Scientist: The surface our nanobody covers is mostly helical, a hydrophobic patch bordered by charged side chains. It belongs to the pentacotripeptide-repeat region of a PRORP domain-containing protein from Lactuca.

The target sequence is: MNSTGRMLPQIQHTNKTTYTYNTMIKTHLSNSNTNPQMALELYVKMKRNGINCDNYTYPFVLKACKMICGLWEGRQVHGEVMKAGFFDSDVFVRNGLIGMYFKCQQMSCSRILFDGFHGKDLVSWNLMLGGYAECRNMVEAQKLFDEMPERDVVSWSIMIDGN

The starting nanobody is: QVQLVESGGGLVQAGGSLRLSCAASGFTFSIRAMGWYRQAPGKEREFVAAISVSSGKTYYADSVKGRFTISRDNAKNTVYLQMNSLKPEDTAVYYCAVVIKDSSGGGEYHAYWGQGTQVTVSS

How should I read the comparisons?

Colleague: Every structure and every verdict on binding comes from computation, not measurement. Each variant is compared with the working design, the best so far. Swaps are always in the binder, and numbering runs sequentially along each chain rather than following an antibody scheme.

Scientist: What do K101L, G106T and Y109L do in CDR3?

Colleague: K101 forms a salt bridge with target E134, G106 grazes target K103, and Y109 rests against target I158 and hydrogen-bonds to target D161. The variant ranks lower, with no reliable placement. Leucine can make neither polar contact, which may be the cost.

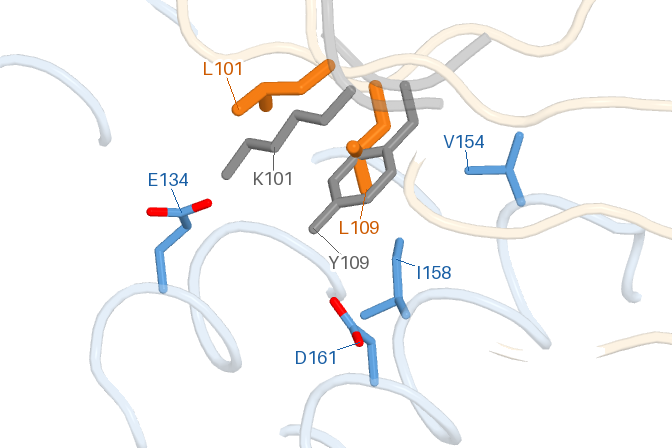
Y109L and K101L near target E134, I158 and D161, with old side chains gray, new ones orange and target residues blue. These views use one predicted model apiece and draw its polar contacts as dashes; the text follows the consensus of the predictions, so the two can differ.

Scientist: And Y109R with A111I?

Colleague: Y109 has those same contacts, while A111 brushes target V153 and V154. Predicted binding is weaker and the pose uncertain. Isoleucine might crowd the valines, but the swaps aren't separated.

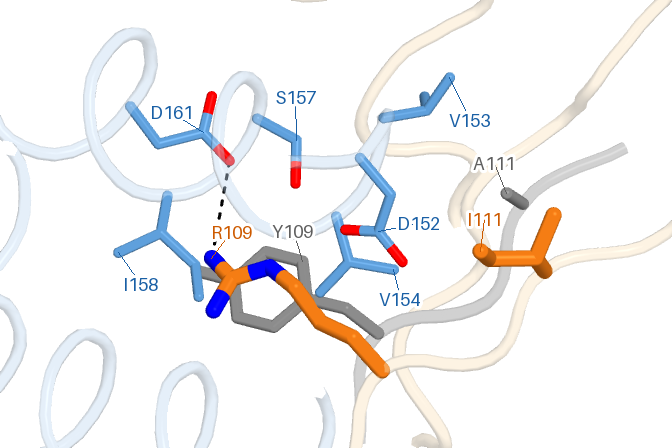
Y109R and A111I beside target V153, V154, I158 and D161.

Scientist: Suppose Y109R comes with E108D and H110Y.

Colleague: Next to Y109, E108 pairs with target K66, and H110 has no lasting partner. This ranks higher and becomes the working design. D108 keeps the salt bridge, R109 lies along target V154 and I158 while pairing with D161, and Y110 skims target K63 and V154. Arginine plausibly suits a hydrophobic patch edged by an acid, though the three swaps share the credit.

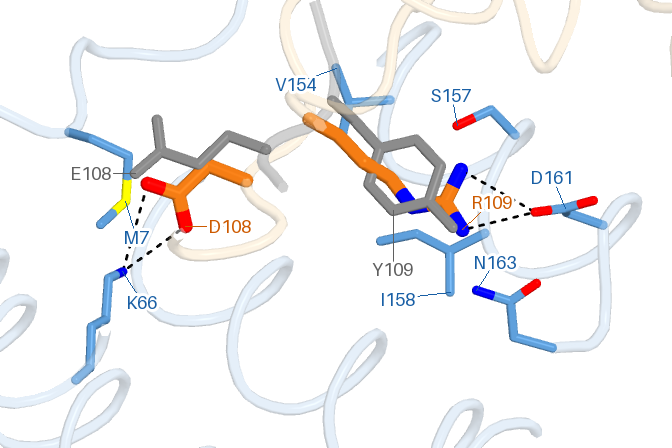
Y109R and E108D with target K66, V154, I158 and D161.

Scientist: How about R32K, K101R and G105K?

Colleague: R32 in CDR1 pairs with target D161, K101 pairs with target E134, and G105 grazes target M67. The combination ranks lower. Both existing charges are preserved, and without a dependable pose the contacts offer no explanation.

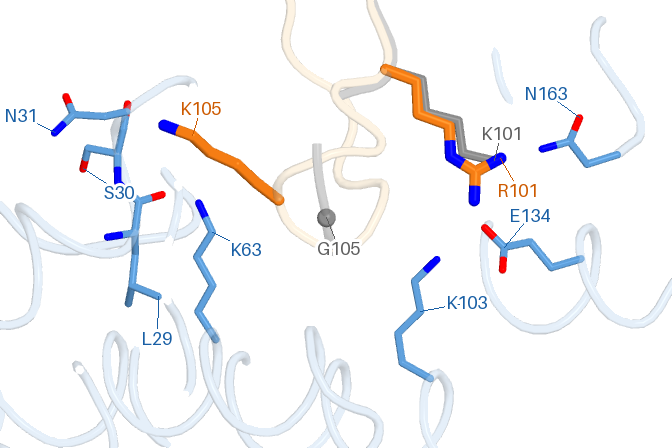
G105K and K101R overlaid on the earlier design's pose, near target N31, K63, K103 and E134.

Scientist: What happens with R32Q, V99I and Y110H?

Colleague: R32 bridges to target D161, V99 sits against target V153, V154 and S157, and Y110 lightly meets target K63 and V154. Binding is predicted to be much weaker, with no clear pose. Lost charge or crowding at position 99 could contribute.

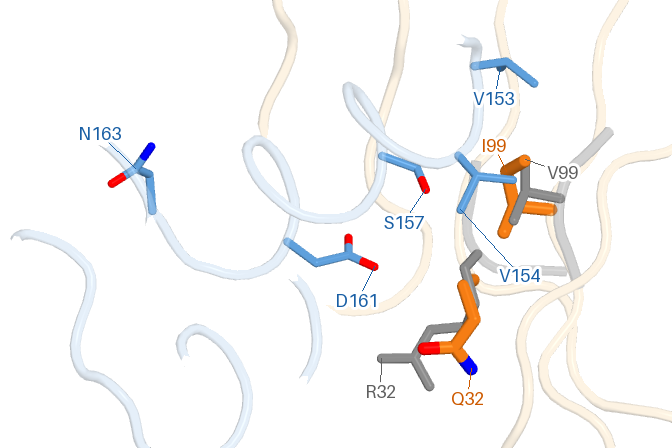
V99I and R32Q beside target V153, V154, S157 and D161.

Scientist: And G106R, D108E and R109K?

Colleague: G106 skirts target K66, M67 and K103, while D108 and R109 pair with target K66 and D161 respectively. This ranks far lower and cannot be placed reliably. Arginine at 106 may be repelled by the two target lysines.

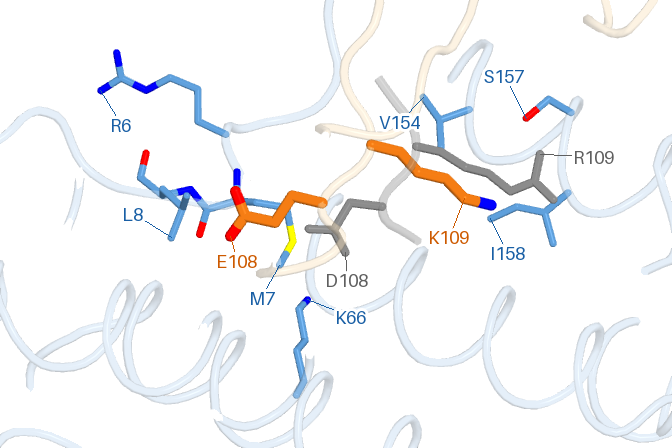
R109K and D108E overlaid on the earlier design's pose, near target K66, V154 and I158.

Scientist: In CDR2, what about I51Y, S52Q and S55W?

Colleague: S52 rests on target I160, which I51 and S55 only brush. The variant ranks lower, its pose unresolved. Three larger side chains may be too much around one isoleucine.

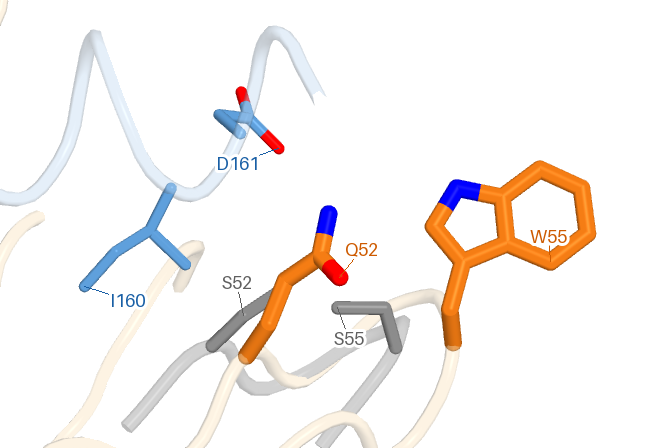
S52Q and S55W near target I160 and D161.

Scientist: How do S52V, A97M and G107L fare?

Colleague: S52 contacts target I160, A97 contacts target V153, and G107 has no regular partner. Predicted binding weakens sharply. No trustworthy pose emerges, but added bulk could spoil the fit, and losing glycine could restrict CDR3.

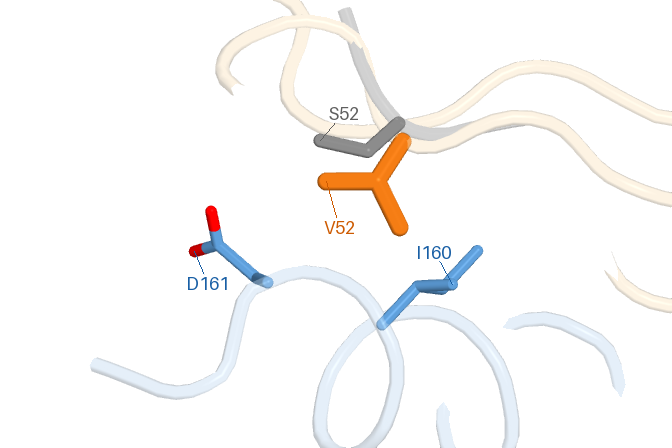
S52V overlaid on the earlier design's pose, beside target I160 and D161.

Scientist: What of Y59S, G105S and R109S?

Colleague: Y59 leans on target W156, G105 grazes target M67, and R109 spans target V154, I158 and D161. The result ranks lower, and the binder shifts. S59 meets target W156 and I160, S105 brushes target K63 and K66, and S109 only just reaches target V154. Losing arginine's packing and salt bridge may outweigh the relief of binder E44 no longer sitting near like-charged target E150.

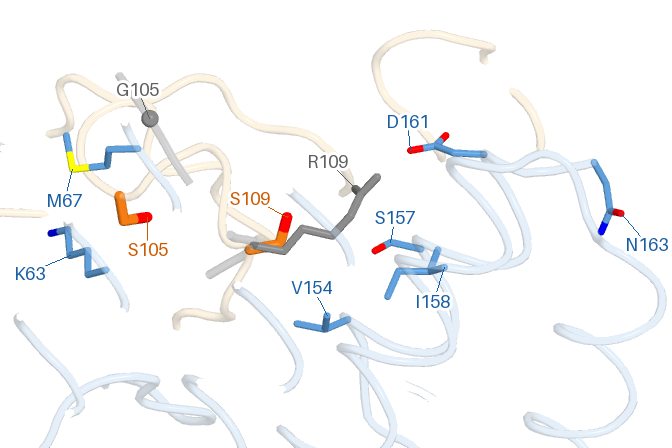
R109S and G105S with target K63, M67, V154 and D161.

Scientist: And S104N, R109E and A111F?

Colleague: S104 skims target M67, R109 pairs with target D161, and A111 brushes target V153 and V154. This ranks much lower, without a settled pose. Glutamate probably repels target D161, and phenylalanine may not fit beside the valines.

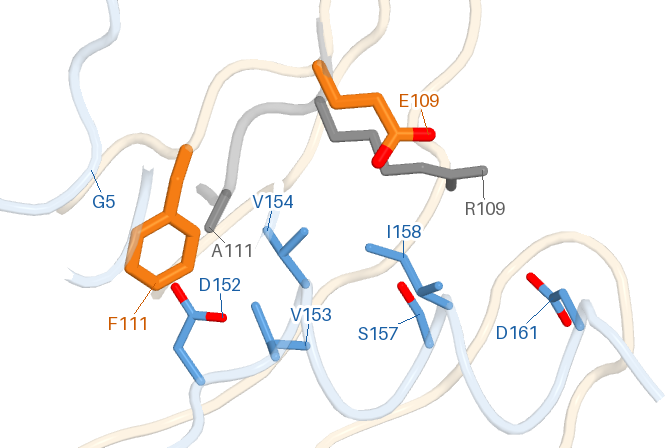
A111F and R109E near target V153, V154, I158 and D161.

Scientist: What follows from R32G, S52F and G105R?

Colleague: The original residues meet target D161, I160 and, faintly, M67, in that order. The variant is predicted to bind far more weakly. Its placement is uncertain, so a lost salt bridge and an oversized ring at 52 are only possible causes.

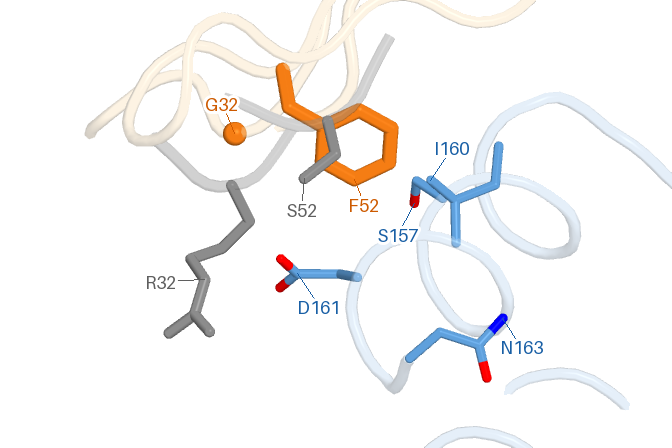
S52F and R32G beside target S157, I160 and D161.

Scientist: How about R32L with K57G?

Colleague: R32 pairs with target D161, and K57 lies against target I160. The pair ranks lower, with no reliable geometry. Leucine lacks the charge and glycine the packing surface, and either loss could matter.

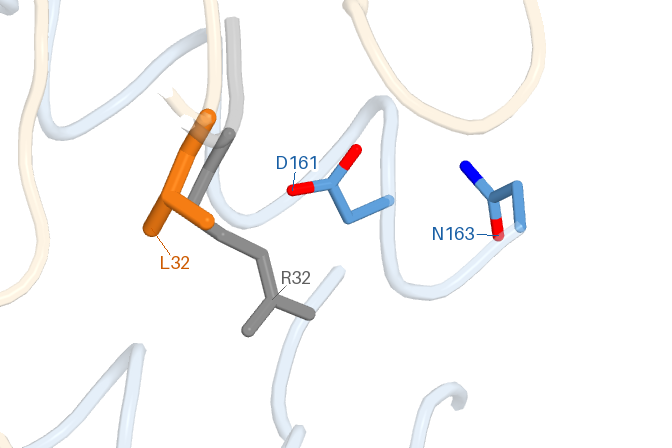
R32L near target D161 and N163.

Scientist: What do A33G, V53G and K101R give?

Colleague: A33 sits on target S157, V53 has no consistent contact, and K101 pairs with target E134. Predicted binding is tighter, so all three enter the working design. The G33 backbone hydrogen-bonds to target D161. R101 both packs and pairs with target E134, despite approaching the target's positive K103.

Elsewhere, binder A50 meets target I160 and R109 gains a bridge to target E134. Binder R32 loses its salt bridge, and Y37 its hydrogen bonds to the target backbone at R151 and D152. Smaller side chains may let the loops resettle, but no swap is isolated.

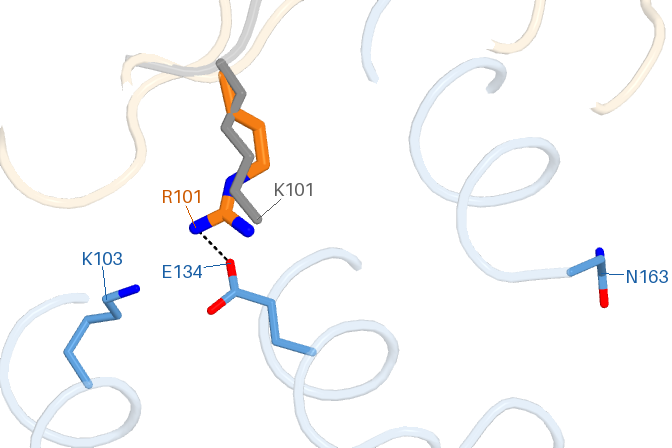
K101R with target K103, E134 and N163.

Scientist: And I51W with S55H?

Colleague: I51 grazes target I160, and S55 now grazes target N163. The variant ranks lower. W51 has no stable contact, while H55 hydrogen-bonds to the backbone of target I160. Binder F47 also reaches that isoleucine, and S52 and the G53 backbone bond to target D161. These gains don't explain the drop.

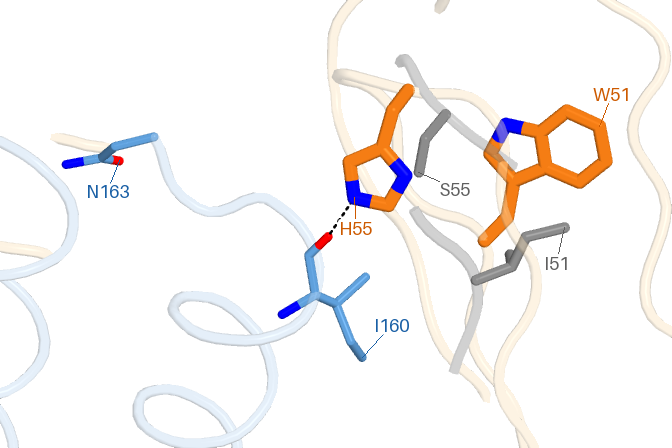
S55H and I51W beside target I160 and N163.

Scientist: What about G33A and G105R?

Colleague: G33 bonds through its backbone to target D161, and G105 brushes target K63 and M67. Weaker binding is predicted. A33 keeps that bond and touches target I160, which binder A50 no longer does. R105 bonds to the target backbone at S30 and N31, and further hydrogen bonds appear elsewhere. The added methyl might disturb packing, but the contacts don't settle it.

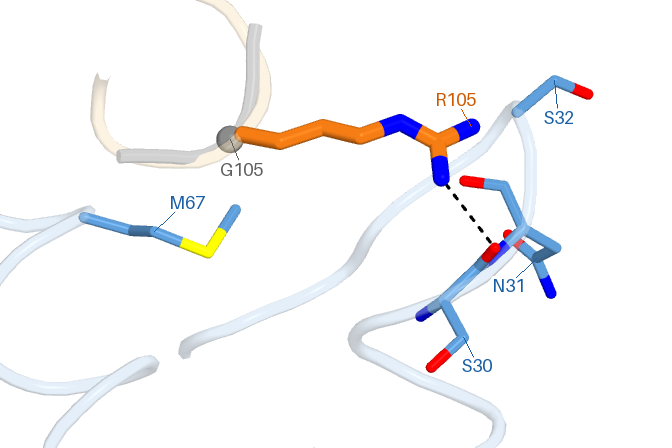
G105R near target S30, N31 and M67.

Scientist: And R32K with G105K?

Colleague: R32 now only skims target D161, and G105 has those light contacts with target K63 and M67. This ranks higher, and both swaps are kept. K32 restores the salt bridge to target D161, and K105 hydrogen-bonds to the backbone of target N31. Either contact could account for the gain.

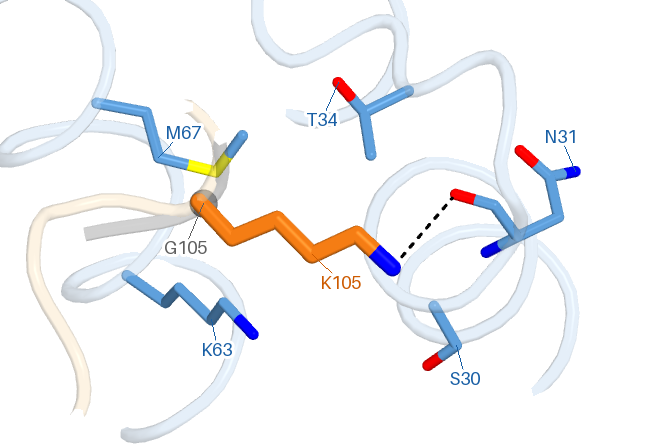
G105K with target S30, N31, K63 and M67.

Scientist: Which design is best overall?

Colleague: That one, carrying R32K, A33G, V53G, K101R, G105K, E108D, Y109R and H110Y. It ranks far higher than the start, and its interface is predicted with moderate confidence.

Its sequence is: QVQLVESGGGLVQAGGSLRLSCAASGFTFSIKGMGWYRQAPGKEREFVAAISGSSGKTYYADSVKGRFTISRDNAKNTVYLQMNSLKPEDTAVYYCAVVIRDSSKGGDRYAYWGQGTQVTVSS

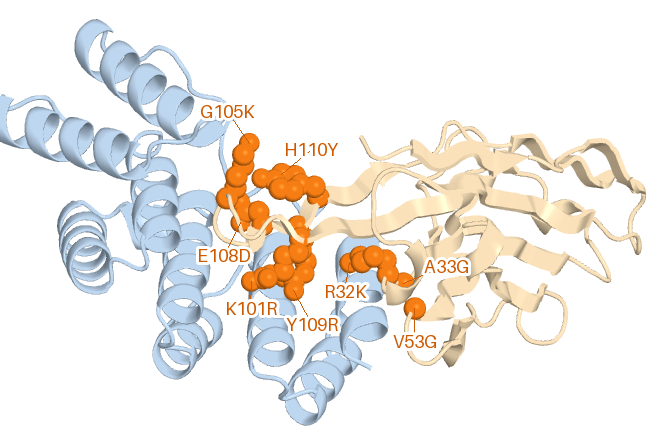
The whole final complex, with the target pale blue, the binder pale orange and side chains that differ from the start as orange spheres.

Scientist: So what does this target want from a binder?

Colleague: The predictions favor a covered hydrophobic center. Binder Y37, V99 and W113 meet target V153, the aromatic F47 and Y59 cover target W156, and the small A50 and S52 fit against target I160.

Around that, they favor complementary charges: lysine at binder 32 for target D161, arginines at 101 and 109 for target E134, and aspartate at 108 for target K63 and K66. The long R109 side chain also covers target V154 and I158, while the G33 backbone and K105 add hydrogen bonds.

They disfavor combinations that remove the positive charge at binder 32 or 109, or enlarge 51, 52, 55, 106 or 111, though none of those changes appears alone. Context matters too: R32K, K101R and G105K rank lower together while A33 and V53 remain, yet all belong to the best design. The predictions favor those basic residues when paired with glycines at 33 and 53.